How do you grip a surface where long, flexible, charged side chains lie among greasy ones? This largely helical site on bacterial osmotically inducible protein C mixes lysines, an arginine and an aspartate with methionines and other nonpolar residues. A binder has to make up for the water it displaces from any charge it covers.

Target sequence: MKVNYETNYMDGMAFEMTLDGHHRLIMDADDQVGGLDRGPRPKQLLISALTGCTGMDVVSILKKMKVEFSGFTIFAQTELTEEHPKTYSKIHLVYAFTGEGLEASMAKIEKAVILSQERYCGVSALLDKVVEVSFEIKLN

Starting design, a 91-residue minibinder: RYASLSPRARRALSPLSPREAEAGLDFVEALVDVDYSEEERHEAFRELFLYFYLFNGGFESPPSEESVDAAAEAFAEEYRRLKREARRRRQ

A model of the two together, with the target as the first chain:
Amino acid sequence: MKVNYETNYMDGMAFEMTLDGHHRLIMDADDQVGGLDRGPRPKQLLISALTGCTGMDVVSILKKMKVEFSGFTIFAQTELTEEHPKTYSKIHLVYAFTGEGLEASMAKIEKAVILSQERYCGVSALLDKVVEVSFEIKLN
Amino acid sequence: RYASLSPRARRALSPLSPREAEAGLDFVEALVDVDYSEEERHEAFRELFLYFYLFNGGFESPPSEESVDAAAEAFAEEYRRLKREARRRRQ
């Protein structure tokens, strides 16, 4: 069965995406351009797709590696092109973990991140064709 | 890696595209240093197959339990092969 995506105009600058009526996401703009800031800007969703996709890969493999952590956040630092249309020219990801004794698991964590970025993350593979994607791992 | 599987293992992974199967085998290689009980390994590799089949493969319904178990055994075949290979390299 095919998955249907609908992005429906609401009002102002806002659009609502629905996936078969099951999950909803609202996009909006800044008030300076007629929005009401009711959700993220469309371009920001590319970053969220990337971090979510690789984040799920990393969690899946670390669970199987029996690596435990109390917190995990992926930060994204981005640069845009100077000319229009402005796109991302660089994306740098910081995989930040918190937890006890994580230094002993650093090699496993590195392996999981590299596997996601080089082999499995479809969003990263797509973006890497046109954007410089880099990463680092931070343990607290 | 996919190409070097036994014919039985390749058939068991045929619900995945060759590229998806290759990605799954890359994950198996990443797990070679994890010591599993036989039951843990079987469940982990069932989950690995389903992760590729359902989440990344775009299919909406699960395959038969028989198909999932056969795929898990195909991953286990590769895991055991890699584990033997790793022990030889240390010596």

Every structure and outcome here is computed rather than measured. Substitutions are always in the binder, and each trial is compared with the working design, the best so far.

Q: Would V34→A strengthen the binder's grip?

A: No, the predicted grip is far weaker. Binder V34, in a loop, rests against target M65 and K66, and the alanine variant cannot be placed reliably. Alanine probably leaves too little side chain to fill that space.

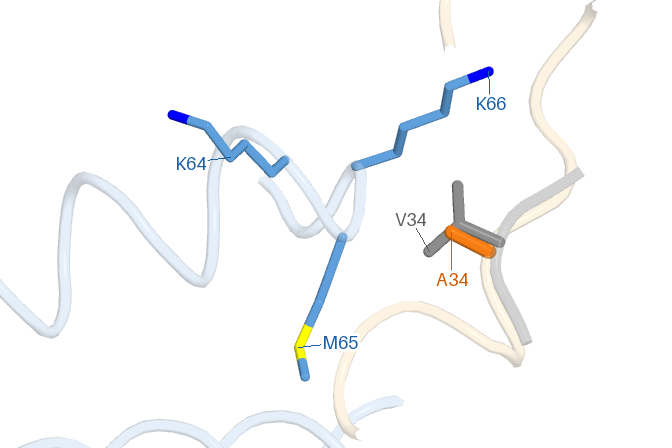
V34→A beside target K64, M65 and K66, with the old side chain gray, the new one orange and target residues blue. Here and below, any dashes link polar atoms that lie close in one sampled model; the text counts only contacts that most of the models share.

Q: Should L16→F + N56→H go into affinity maturation?

A: Yes, the pair is predicted to boost binding, and both are carried forward. Binder N56 only grazes target Y120, whereas histidine lies against it and hydrogen bonds to its backbone and to target D57. Binder A23 also gains a backbone hydrogen bond to that tyrosine. Position 16 makes no lasting contact either way, so histidine is the likelier contributor, though it is not tested alone.

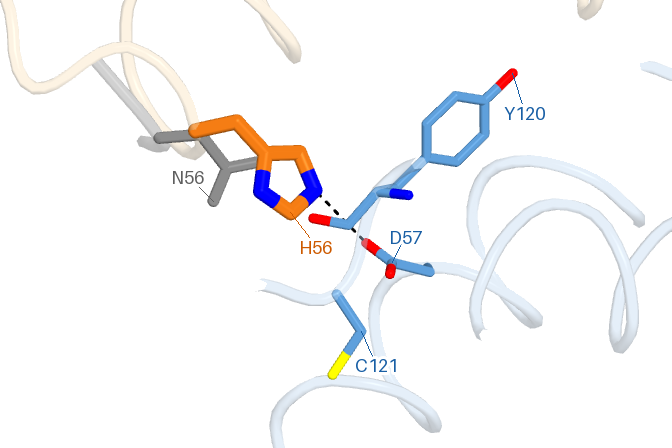
N56→H with target D57, Y120 and C121.

Q: Plainly, does F55→R + H56→Y help or harm binding?

A: It harms predicted binding badly. Binder F55 covers target M56 while H56 links target D57 and Y120, but the variant finds no convincing fit. A charge on a nonpolar contact or an oversized ring could each be responsible.

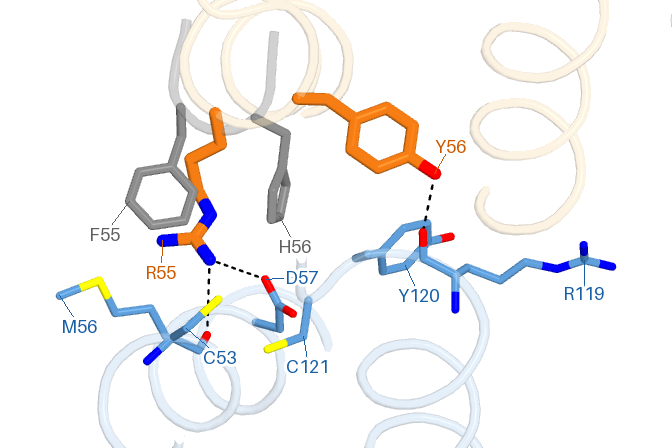
F55→R + H56→Y near target M56, D57 and Y120.

Q: True or false: E47→R + E60→D strengthens binding?

A: False; modelled binding gets weaker. Binder position 47 just brushes target K64 either way. At 60, aspartate still touches target M1 but loses glutamate's hydrogen bonds to the backbone of target M1 and K2, plausibly because it is one carbon shorter. The arginine may share the blame.

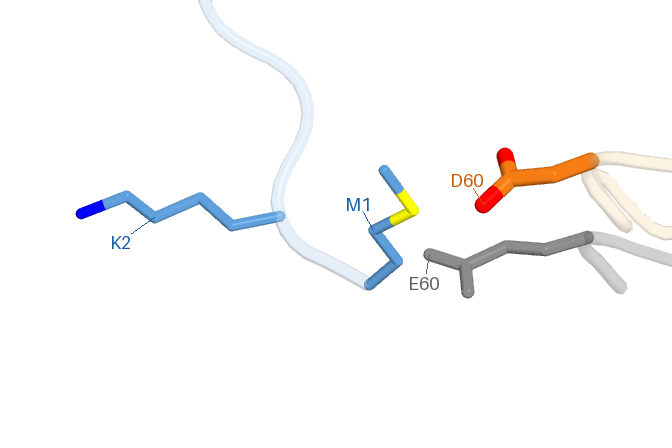
E60→D beside target M1 and K2.

Q: Up, down or flat: how does F27→W + V34→Y affect binding?

A: Down, and steeply, in the prediction. Binder F27 sits against target I61, K64 and Y120, and V34 against target M65 and K66. No dependable arrangement emerges with both enlarged, which suggests crowding at one or both sites.

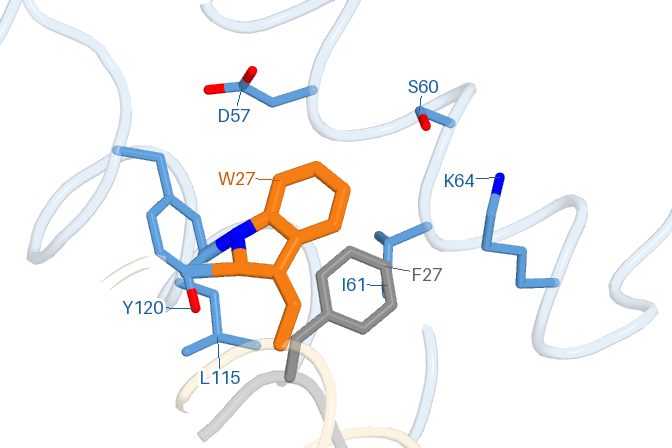
F27→W among target I61, K64, L115 and Y120.

Q: Would F27→E + V34→T tighten the hold on the target?

A: Yes, the computed hold is stronger, and both join the working design. Glutamate, on the binder's second helix, gives up target I61 but forms a salt bridge with K64 and a hydrogen bond with Y120 while touching L115. Threonine, branched like valine, keeps the contacts with target M65 and K66. Binder A44 and L48 now meet target K64, and binder E47 pairs with target K63, although binder A23 loses its hydrogen bond.

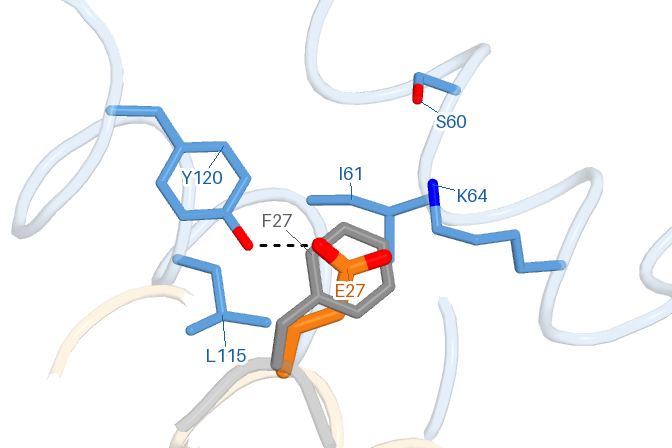
F27→E with target I61, K64, L115 and Y120.

Q: Does E22→G + D26→P belong in affinity maturation?

A: No, it is expected to undermine binding. Proline still touches target R119 but cannot keep binder D26's salt bridge to it, and binder E27 loses its bridge to target K64, which pairs with binder E47 instead. Position 22 has no stable contact, but glycine and proline both tend to destabilize helices, so either may contribute.

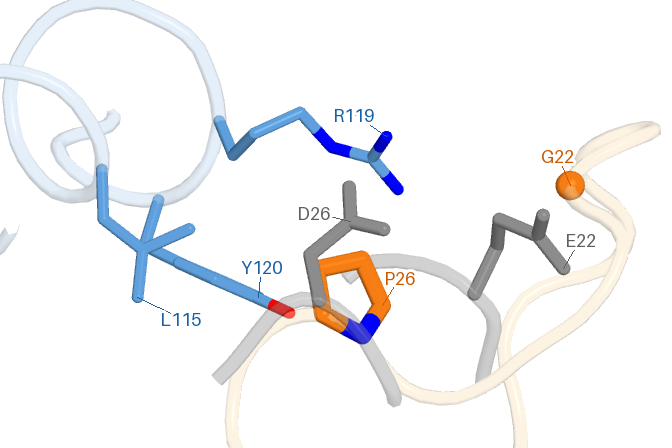
E22→G + D26→P with target L115, R119 and Y120.

Q: Does D33→K + E47→Q help or harm?

A: It harms modelled binding. Glutamine drops binder E47's salt bridge to target K63, and lysine loses binder D33's faint contact with target K108 and K111. Both make the binder less negative beside target lysines, a likely cause.

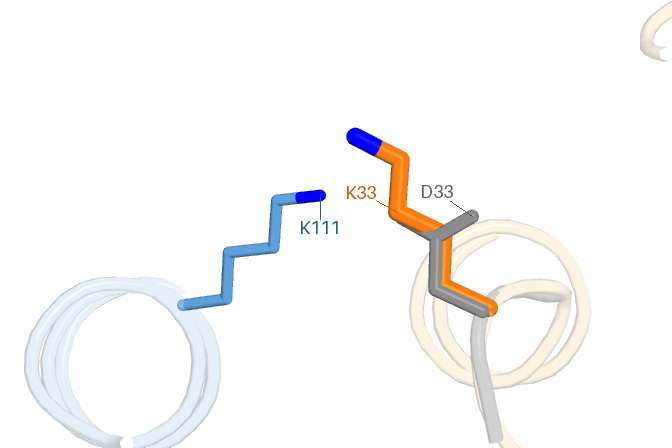
D33→K near target K111.

Q: True or false: E27→D + F55→R improves binding?

A: False; predicted binding is much weaker, with no trustworthy placement. Aspartate may be too short to link target K64 and Y120 as binder E27 does. However, arginine again replaces the ring covering target M56, so the effects cannot be separated.

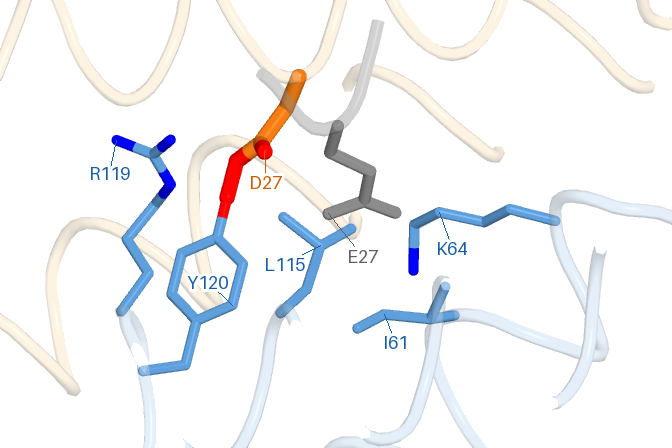
E27→D among target K64, L115 and Y120.

Q: Up, down or flat: where does E27→L + T34→S take binding?

A: Far down, as computed, and the complex is too uncertain to read. Leucine cannot make glutamate's polar bonds to target K64 and Y120, while serine offers target M65 and K66 less surface than threonine. Either loss could matter.

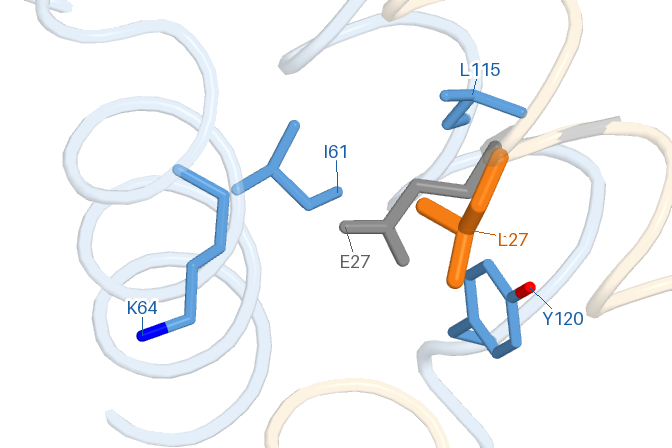
E27→L beside target I61, K64, L115 and Y120.

Q: Would E27→F alone strengthen the grip?

A: No, it greatly weakens the predicted grip. The ring settles against target I61, L115 and Y120, but glutamate's salt bridge and hydrogen bond disappear, and binder E47 switches from target K63 to K64. This isolates position 27: with T34 present, polar pairing appears to be worth more than nonpolar bulk.

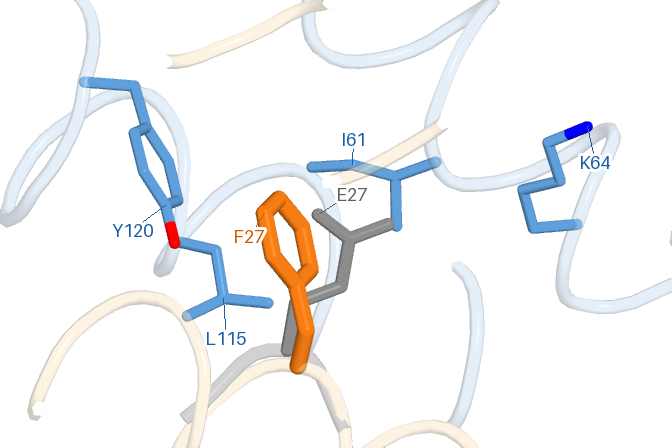
E27→F with target I61, K64, L115 and Y120.

Q: Should F52→Q go into affinity maturation?

A: Yes, it boosts computed binding and enters the working design. Glutamine, on the binder's third helix, leans on target Y120 as phenylalanine does. Binder A23 regains its backbone hydrogen bond to that tyrosine, and binder E60 bonds to the backbone of target M1. Binder E27 sits less snugly on target K64 but keeps the salt bridge. The benefit may come from a small resettling of the interface.

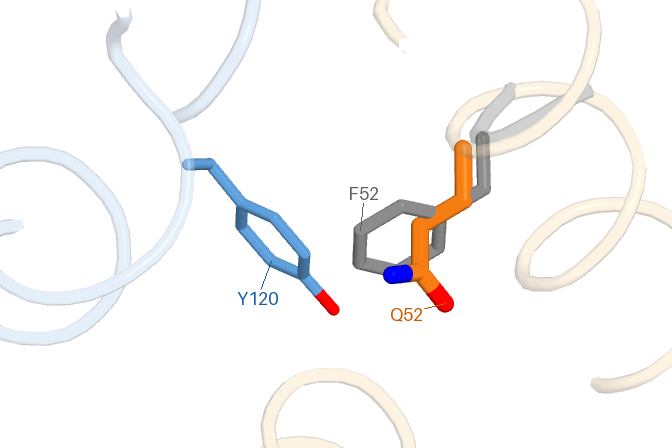
F52→Q beside target Y120.

Q: Put plainly, is R19→D + T34→M a help or a harm?

A: Neither, really: predicted binding holds about level, and the pair is not kept. Aspartate turns a glancing contact with target R119 into a salt bridge. Methionine stays against target M65 and K66, but binder D35 loses its backbone hydrogen bond to that lysine. Gain and loss may cancel.

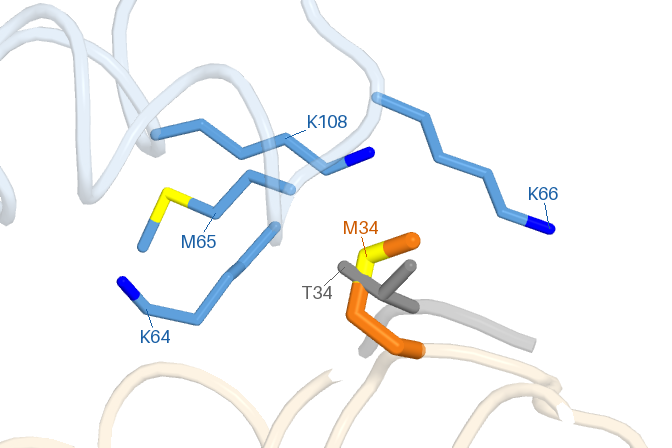
T34→M near target M65, K66 and K108.

Q: True or false: E22→L strengthens binding?

A: False; modelled binding falls sharply. Binder E22 only skims target R119, and leucine has no steady partner. Yet the binder shifts, losing E47's salt bridge to target K63 and E60's hydrogen bond to target M1. The local contacts do not explain why.

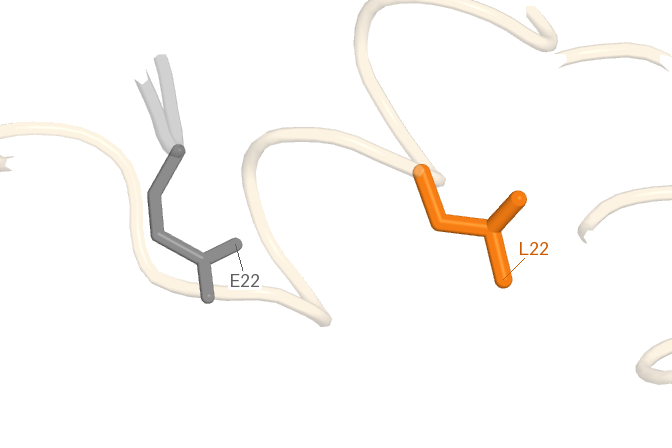
E22→L, with the old binder laid onto the new pose and no target residue close enough to draw.

Q: Up, down or flat: what does R19→V + E40→I do to binding?

A: Down by a wide predicted margin, with no reliable docking. Binder R19 hardly reaches target R119, whereas E40 forms a salt bridge with target K66. Losing that bridge is the more obvious suspect, though neither substitution is isolated.

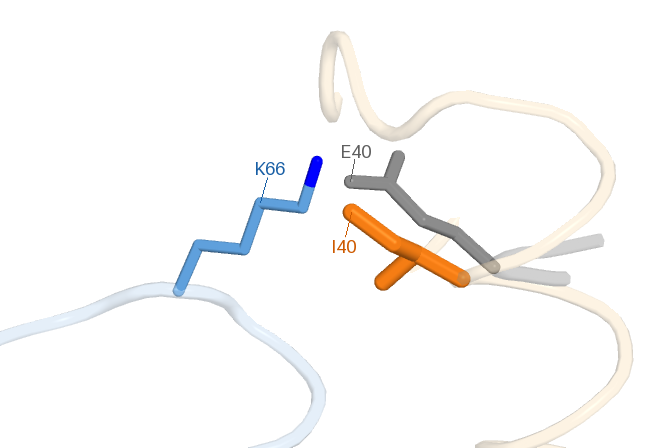
E40→I near target K66, with the variant laid onto the earlier design's pose.

Q: Would D33→N + L48→K give a firmer grip?

A: No, the expected grip is far weaker, and the binder's position is uncertain. In the working design, D33 pairs with target K111 and L48 lies against target K64. Neutralizing the first and setting a positive charge beside a lysine could both hurt.

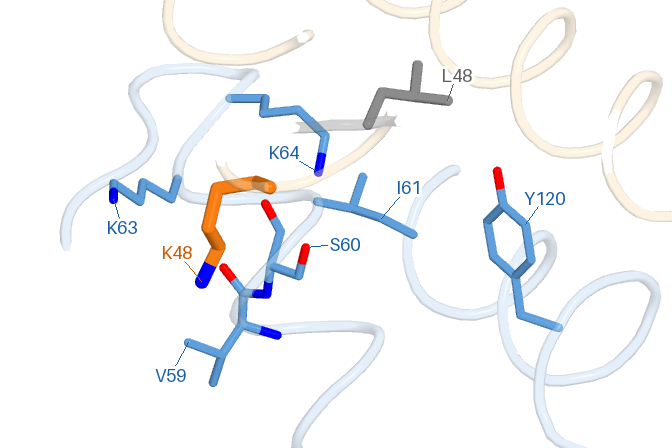
L48→K near target S60, I61, K63 and K64, with the variant laid onto the earlier design's pose.

The best design overall carries L16→F + F27→E + V34→T + F52→Q + N56→H and is predicted to bind far better than the start, with a confidently modelled interface.

Final sequence: RYASLSPRARRALSPFSPREAEAGLDEVEALVDTDYSEEERHEAFRELFLYQYLFHGGFESPPSEESVDAAAEAFAEEYRRLKREARRRRQ

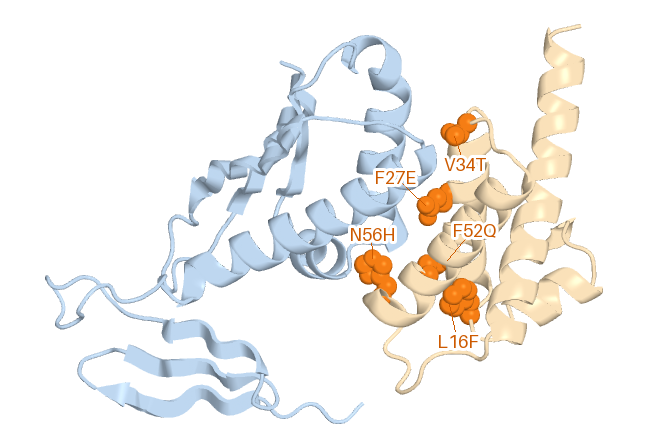
The whole final complex, target pale blue and binder pale orange, with side chains that differ from the start as orange spheres.

The predictions favor a binder that meets this target's polar groups with matching partners. The clearest case is glutamate at binder position 27, linking target K64 and Y120. Glutamine at 52 is favored over phenylalanine beside the same tyrosine, and histidine at 56 appears well suited to bridging target Y120 and D57, with binder Y51 also bonding to that aspartate. Around them, binder D26, D33, E40 and E47 pair with target R119, K111, K66 and K63, respectively.

The favored designs also keep nonpolar contact, with binder L48 on target K64, binder F55 on target M56, and something larger than alanine at 34 against target M65 and K66. The predictions argue against leucine at 22 and, less firmly because the substitutions come in pairs, against stripping away the acids, adding positive charge at 33, 47, 48 or 55, or putting glycine and proline into the second helix.